# Side-chain swaps in an antibody Fv modelled against a UPF0102 protein

The target was UPF0102 protein SAMN05421505_105237 from Streptosporangiales.

Target sequence (residues cited without a prefix): MAAKDVLGRDGEQVAVDYLVSNGMQILDRNWRCRYGEIDVVALDRGSLVVVEVKTRSGRTHGTAFESVTPAKVARLRALAAKWAYARRLKGGVGGRTAFDAIRVDVVALERVANTYSLRHERGVA

Starting Fv (heavy chain H: and light chain L:, each numbered sequentially): VH: EVQLVQSGAEVKKPGSSVKVSCKASGGSFSLSVFSWVRQAPGQGLEWMGGIMVIVGEENYAQKFQGRVTITADESTSTAYMELSSLRSEDTAVYYCARLSVQFTLNNSPSWGQGTLVTVSS VL: NFMLTQPHSVSESPGKTVTISCTRSSGSIGDNSVYWYQQRPGSAPTTVIYRNSNRASGVPDRFSGSIDSSSNSASLTISGLKTEDEADYYCQSYDDSFEAFVFGGGTKLTVL

Predicted structure:
Amino acid sequence: MAAKDVLGRDGEQVAVDYLVSNGMQILDRNWRCRYGEIDVVALDRGSLVVVEVKTRSGRTHGTAFESVTPAKVARLRALAAKWAYARRLKGGVGGRTAFDAIRVDVVALERVANTYSLRHERGVA
Amino acid sequence: EVQLVQSGAEVKKPGSSVKVSCKASGGSFSLSVFSWVRQAPGQGLEWMGGIMVIVGEENYAQKFQGRVTITADESTSTAYMELSSLRSEDTAVYYCARLSVQFTLNNSPSWGQGTLVTVSS
Amino acid sequence: NFMLTQPHSVSESPGKTVTISCTRSSGSIGDNSVYWYQQRPGSAPTTVIYRNSNRASGVPDRFSGSIDSSSNSASLTISGLKTEDEADYYCQSYDDSFEAFVFGGGTKLTVL
Repeated sequence: MAAKDVLGRDGEQVAVDYLVSNGMQILDRNWRCRYGEIDVVALDRGSLVVVEVKTRSGRTHGTAFESVTPAKVARLRALAAKWAYARRLKGGVGGRTAFDAIRVDVVALERVANTYSLRHERGVA
Repeated sequence: EVQLVQSGAEVKKPGSSVKVSCKASGGSFSLSVFSWVRQAPGQGLEWMGGIMVIVGEENYAQKFQGRVTITADESTSTAYMELSSLRSEDTAVYYCARLSVQFTLNNSPSWGQGTLVTVSS
Repeated sequence: NFMLTQPHSVSESPGKTVTISCTRSSGSIGDNSVYWYQQRPGSAPTTVIYRNSNRASGVPDRFSGSIDSSSNSASLTISGLKTEDEADYYCQSYDDSFEAFVFGGGTKLTVL
């Protein structure tokens, strides 16, 4: 398997690497419950951040990425709360980082040849 | 600091229903999980069910399934518990309790003052 | 649901230490957080310990909570016992299988 095949990894991993390089701590990935799923859960300076990862091939029509709808943002905030509550109910020992706010971010990835163009929208809601 | 204020005492006949309210002030109502807990005279605490407000997800103890309905009204910051088909053994103090999904300083469950419901023939 | 078993009553003299146990009947005590509540006669419960070992605001540091996996139990320990500690104490945990909270039967603490 050639080294270039590592660059073909999915867009979610590219987003995760970016978020970590920008000082965010990854708490969970691909979390699911009966109400939906969260691509990435992260911590950023006291905020619990739900990150929606959007990927497109090449430059597409319309805006760079259509904004996440108000309904989607509301659902992502609800899923974040459910994630946090589930973690609060679990036992065990360990550093559980406090947070006092929930934020929704979007990481938009445009696949161009063998690379990604990345945009990070902080606090879309 | 979150405070929970419950509706006043009620006297009910067997077969009727009661709806107890729990008004919250302080904190984020939507990021709350409310539990309803009852205590019969001389007995311990018994969990009845709860609601996670932002999701609207309800969970009920098996014993009360079909008789209890728990709701929340974001516009008034009030949680409700309705118990139907009342029996004399439902005579108890009914408590609401609130837990935030946010972790902040002093993030422990808060309790309402309790509501006495007396069921007598 | 699993059960949480507490001693019905415990008593101890002022200044001494008391430990109230909370034993889980099935599954592991460590799987879910344990909470402890104090209830004085005629009053609503108040939280003393949340998430196993964290004291609620205003709770003296002579109150402590712990988990013991070998006995499958949680414990509330009160050192330097005072007459004002006389109350009923309840543990609580969550049952994943039934998506429901479970209370222990309660322990009456008498300070003699």

All structures and effects on binding were computed, and none was measured by experiment.

## 1. Glutamate in place of H:Ile54

In the starting Fv, the initial baseline, H:Ile54 of CDR-H2 rested against Ala78 in a target helix. The swap decreased predicted binding. Glutamate formed a salt bridge with Arg77 and lay against Ala78 and Ala81, but the bridge probably did not repay the cost of placing a charge beside these nonpolar residues.

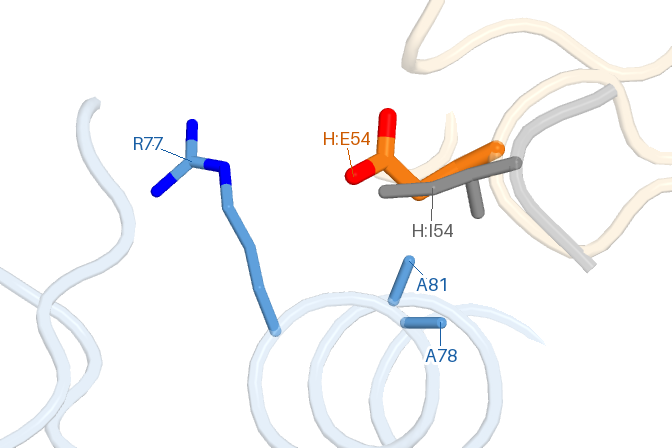
Glutamate (orange) in place of H:Ile54 (gray), with target residues Arg77, Ala78 and Ala81 (blue). Only one of the repeated predictions is pictured each time, with dashes for its possible hydrogen bonds; some don't hold up in repeat predictions, and the text doesn't count them.

## 2. Phenylalanine in place of L:Tyr35

L:Tyr35 in CDR-L1 only grazed Arg88. Carrying phenylalanine, the Fv was predicted to bind like the baseline, which was retained. The new ring had no steady target contact, suggesting that the hydroxyl had contributed little. Elsewhere, Arg88 gained a hydrogen bond to the H:Ser100 backbone and no longer lay near L:Arg51.

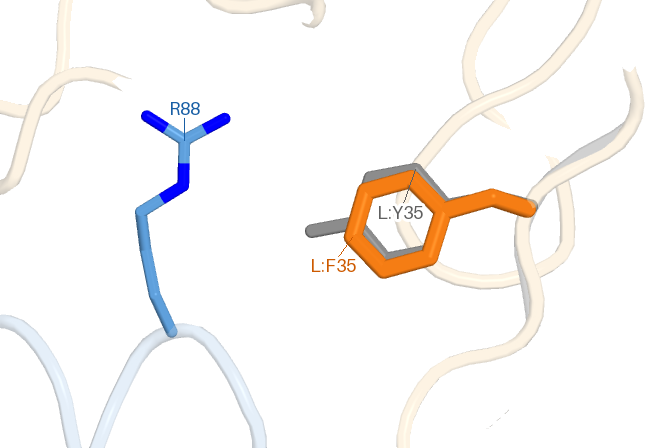
Phenylalanine in place of L:Tyr35, with target Arg88.

## 3. Tyrosine in place of H:Glu57

H:Glu57 in CDR-H2 formed salt bridges with Arg34 and Lys82, and both packed against and hydrogen-bonded to the target's Tyr35. Set against the baseline, the tyrosine variant was a weaker predicted binder. Of those contacts it kept only the packing, and the likely cause of the decline was the loss of a negative charge beside basic residues.

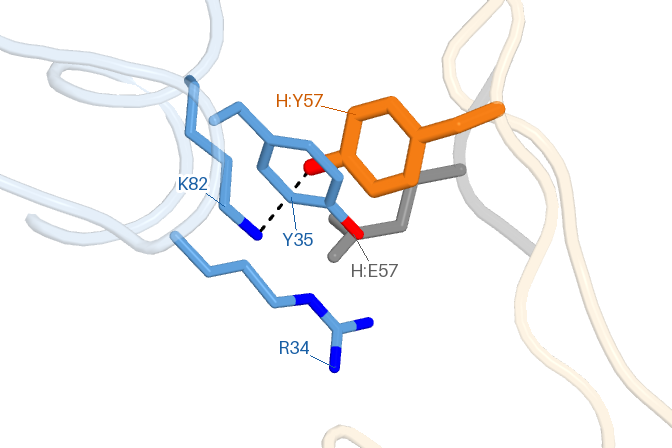
Tyrosine in place of H:Glu57, with target Arg34, Tyr35 and Lys82.

## 4. Alanine in place of H:Val101

H:Val101 in CDR-H3 sat against the helical residues Ala81 and Tyr85. When alanine was introduced, modelled binding weakened. The smaller side chain merely brushed Ala81, Ala84, Tyr85, Arg88 and Phe99, and probably left unfilled a space that valine had occupied.

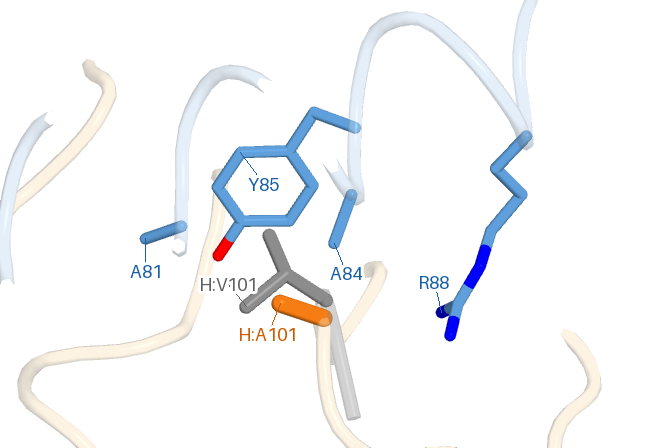
Alanine in place of H:Val101, with target Ala81, Ala84, Tyr85 and Arg88.

## 5. Alanine in place of L:Asp96

L:Asp96 in CDR-L3 made a salt bridge with Lys90 in a target loop. The predicted affinity with alanine roughly equalled that of the baseline, and the swap was not kept. Alanine made no lasting contact. The lost bridge may have been worth little because water competes for charged groups on loops.

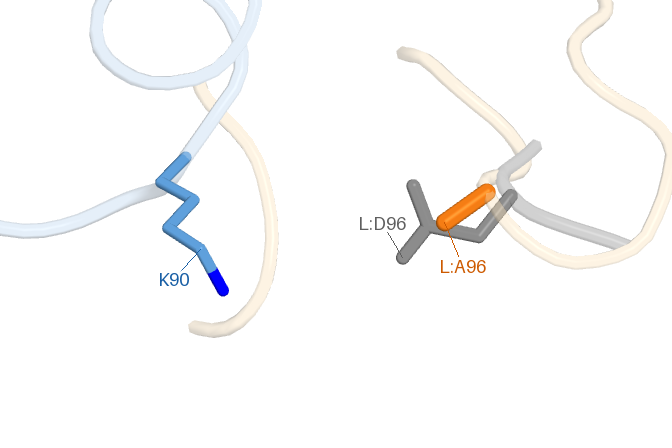
Alanine in place of L:Asp96, with target Lys90.

## 6. Glutamate in place of H:Gln102

H:Gln102 in CDR-H3 leaned on Phe99 and hydrogen-bonded to the Asp100 backbone. The glutamate form was predicted to perform on a par with the baseline and was set aside. Those contacts gave way to hydrogen bonds between Arg88 and the backbones of H:Glu102 and H:Ser100, which may have offset the loss.

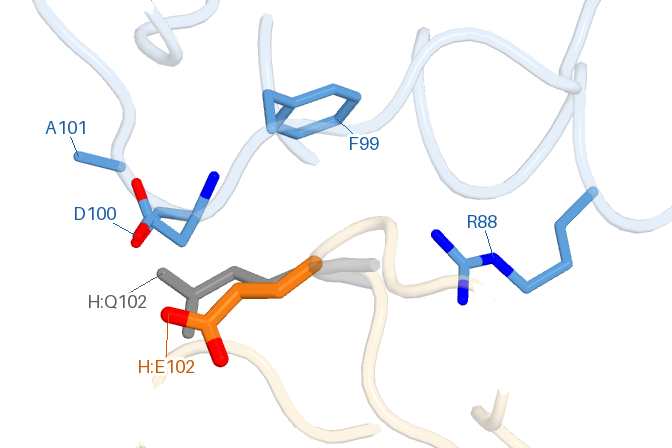
Glutamate in place of H:Gln102, with target Arg88, Phe99, Asp100 and Ala101.

## 7. Glutamine in place of H:Ile54

This design put a neutral amide where H:Ile54 met Ala78. Computed binding decreased relative to the baseline. Glutamine reached Ala78 and Ala81, as glutamate had. Since both swaps fared worse, charge alone was an unlikely explanation, and this patch appeared to prefer a branched, nonpolar side chain.

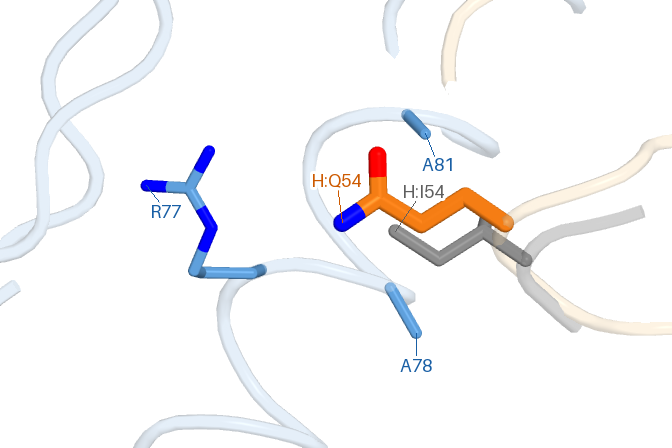
Glutamine in place of H:Ile54, with target Arg77, Ala78 and Ala81.

## 8. Isoleucine in place of H:Val33

H:Val33 in CDR-H1 packed against Tyr85. With isoleucine, the Fv was expected to bind worse than the baseline. The Tyr85 contact persisted, while L:Asn32 lost its hydrogen bond to the Leu89 backbone and the H:Ser100 backbone gained one to Arg88. Crowding by the extra carbon was possible, but the contacts gave no clear explanation.

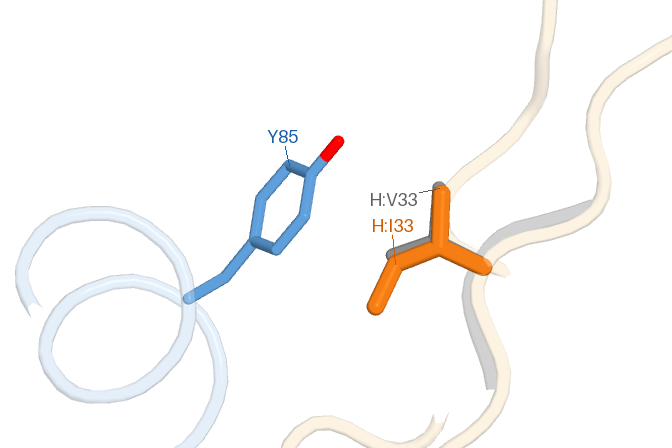
Isoleucine in place of H:Val33, with target Tyr85.

## 9. Alanine in place of L:Gly30

L:Gly30 in CDR-L1 made glancing contact with Gly91 and Gly92. The alanine variant was modelled as a roughly equivalent binder, so the baseline stood. Contact with the target loop stayed marginal, and the added methyl group apparently neither filled a gap nor clashed.

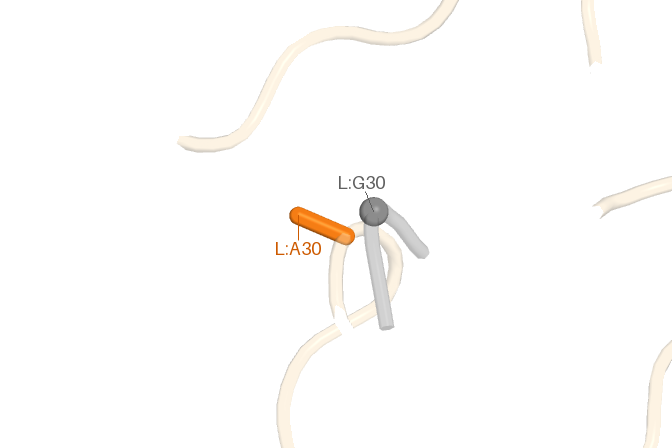
Alanine in place of L:Gly30, with no target residue close enough to be drawn.

## 10. Alanine in place of L:Ser33

L:Ser33 in CDR-L1 hydrogen-bonded through its hydroxyl to the backbones of Arg88 and Lys90, and through its own backbone to that of Leu89. When alanine was introduced, predicted binding improved, and this design became the baseline. Only the backbone bond to Leu89 remained, so the contacts did not explain the gain. The hydroxyl may have cost more to strip of water than its bonds returned.

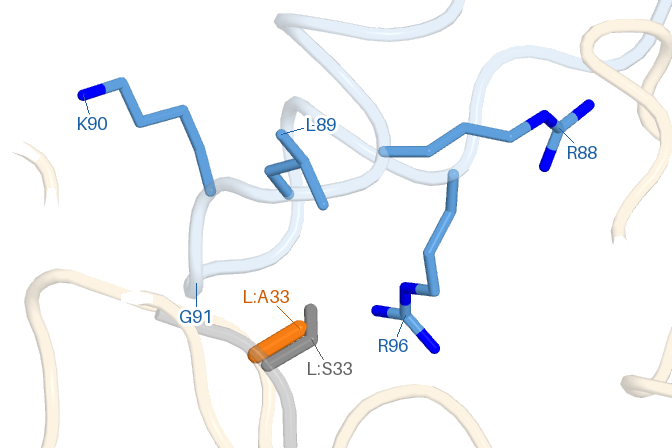
Alanine in place of L:Ser33, with target Arg88, Leu89, Lys90, Gly91 and Arg96.

## 11. Alanine in place of L:Glu99

In the new baseline, L:Glu99 of CDR-L3 formed a salt bridge with Arg34. The computed affinity with alanine about matched the baseline's, and glutamate was retained. Alanine had no stable target contact. The bridge may have been dispensable because H:Glu57 also paired with Arg34.

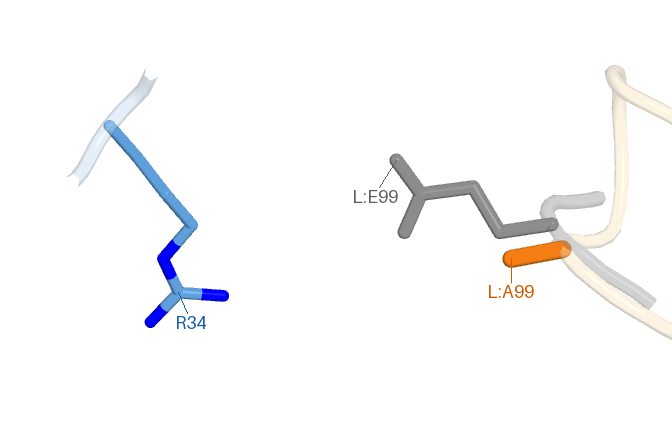
Alanine in place of L:Glu99, with target Arg34.

## 12. Leucine in place of H:Gln102

H:Gln102 still contacted Phe99 and the Asp100 backbone, and its own backbone now hydrogen-bonded to Arg88. The leucine form was predicted to perform better than the baseline and replaced it. Leucine kept the Arg88 bond and lay along Phe99, Asp100, Ala101 and Ile102, where a target loop entered a strand. Covering this largely nonpolar stretch probably gave an advantage that neither glutamine nor glutamate offered. Elsewhere, H:Ile54 met Arg77, H:Thr104 met Asp100, and L:Asn54 hydrogen-bonded to Arg96.

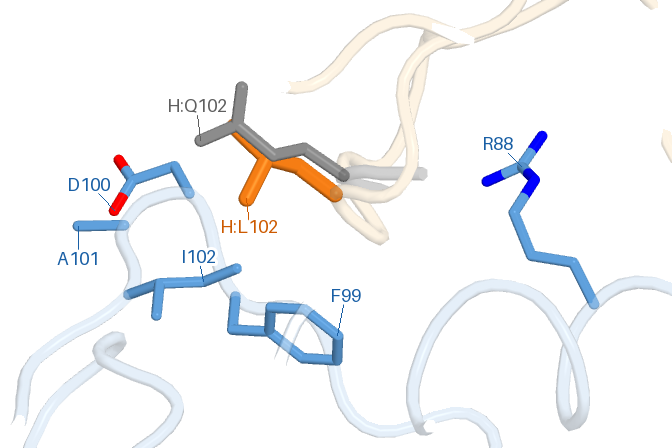
Leucine in place of H:Gln102, with target Arg88, Phe99, Asp100, Ala101 and Ile102.

## 13. Leucine in place of H:Met52

H:Met52 in CDR-H2 lay across the helix at Ala81, Lys82 and Tyr85. Predicted binding increased, and the swap was carried into the baseline. Leucine kept Lys82 and Tyr85 but not Ala81, while H:Val101 gained contact with Ala84. Arg96 lost both its bond to L:Asn54 and its proximity to the like-charged L:Arg51. The shorter, less flexible side chain may have let the Fv sit more snugly on the helix.

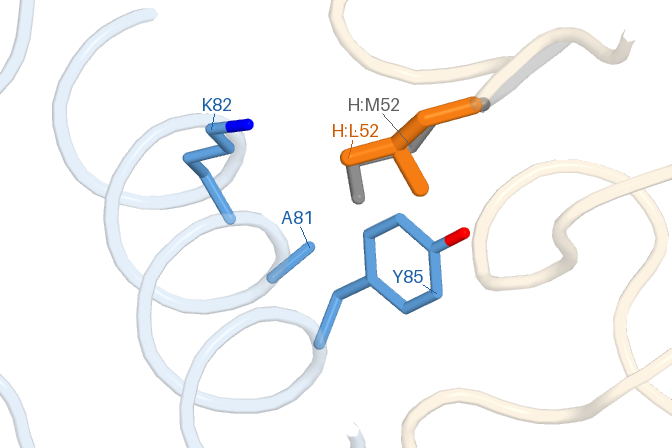
Leucine in place of H:Met52, with target Ala81, Lys82 and Tyr85.

## 14. Arginine in place of H:Leu105

H:Leu105 in CDR-H3 had no persistent contact with the target. Carrying arginine, the Fv was predicted to bind like the baseline, which stayed in place. Arginine found no partner either, which probably explained why so large a chemical change was tolerated.

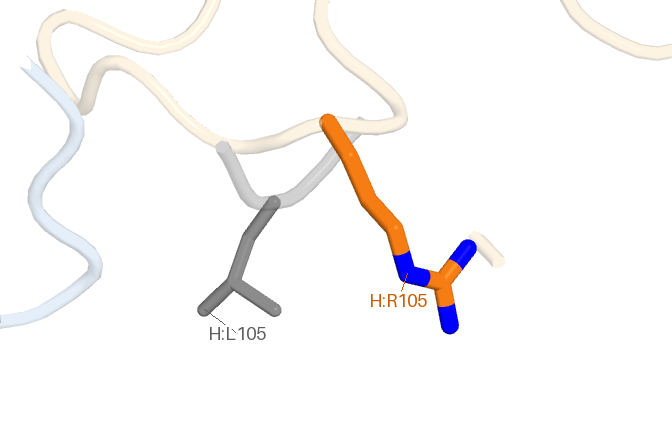
Arginine in place of H:Leu105, with the previous binder superimposed on the new pose and no target residue near enough to be drawn.

## 15. Leucine in place of L:Asn32

In this baseline, L:Asn32 of CDR-L1 only skimmed Leu89, Lys90 and Gly91. The leucine variant was a comparable binder in the predictions and was not adopted. It packed against Leu89, but this added nonpolar contact apparently brought little net benefit.

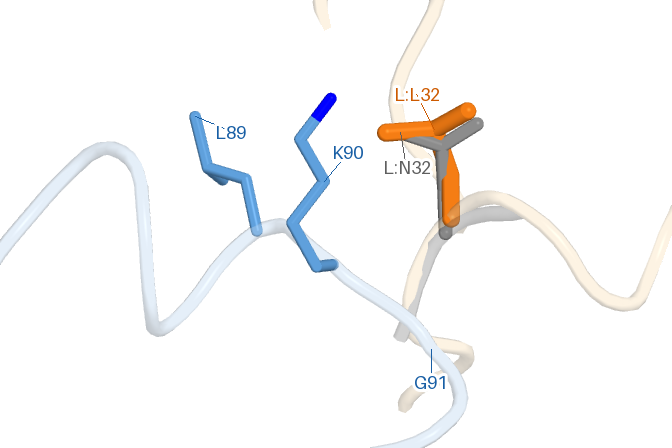
Leucine in place of L:Asn32, with target Leu89, Lys90 and Gly91.

## Final design and target preferences

The best design was design 13, which combined L:Ala33, H:Leu102 and H:Leu52 and was predicted to bind far better than the starting Fv.

Final sequence: VH: EVQLVQSGAEVKKPGSSVKVSCKASGGSFSLSVFSWVRQAPGQGLEWMGGILVIVGEENYAQKFQGRVTITADESTSTAYMELSSLRSEDTAVYYCARLSVLFTLNNSPSWGQGTLVTVSS VL: NFMLTQPHSVSESPGKTVTISCTRSSGSIGDNAVYWYQQRPGSAPTTVIYRNSNRASGVPDRFSGSIDSSSNSASLTISGLKTEDEADYYCQSYDDSFEAFVFGGGTKLTVL

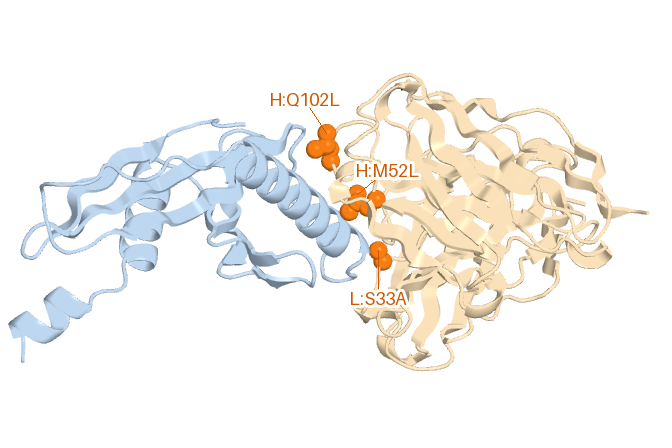
The final complex, with the target in pale blue, the binder in pale orange and the side chains that differ from the start as orange spheres.

The predictions favored closely fitted aliphatic side chains against the target helix from Arg77 to Tyr85: leucine at H:52, isoleucine at H:54, and valine at H:33 and H:101. They also favored leucine at H:102 along Phe99 to Ile102, glutamate at H:57 beside Arg34 and Lys82, and alanine at L:33, whose backbone paired with that of Leu89.

The salt bridges from L:Asp96 and L:Glu99 were each dispensable, and swaps at positions with little target contact made little predicted difference. The changes to avoid, according to the predictions, were a long polar side chain at H:54, an aromatic replacement for the acid at H:57, added bulk at H:33 and reduced bulk at H:101.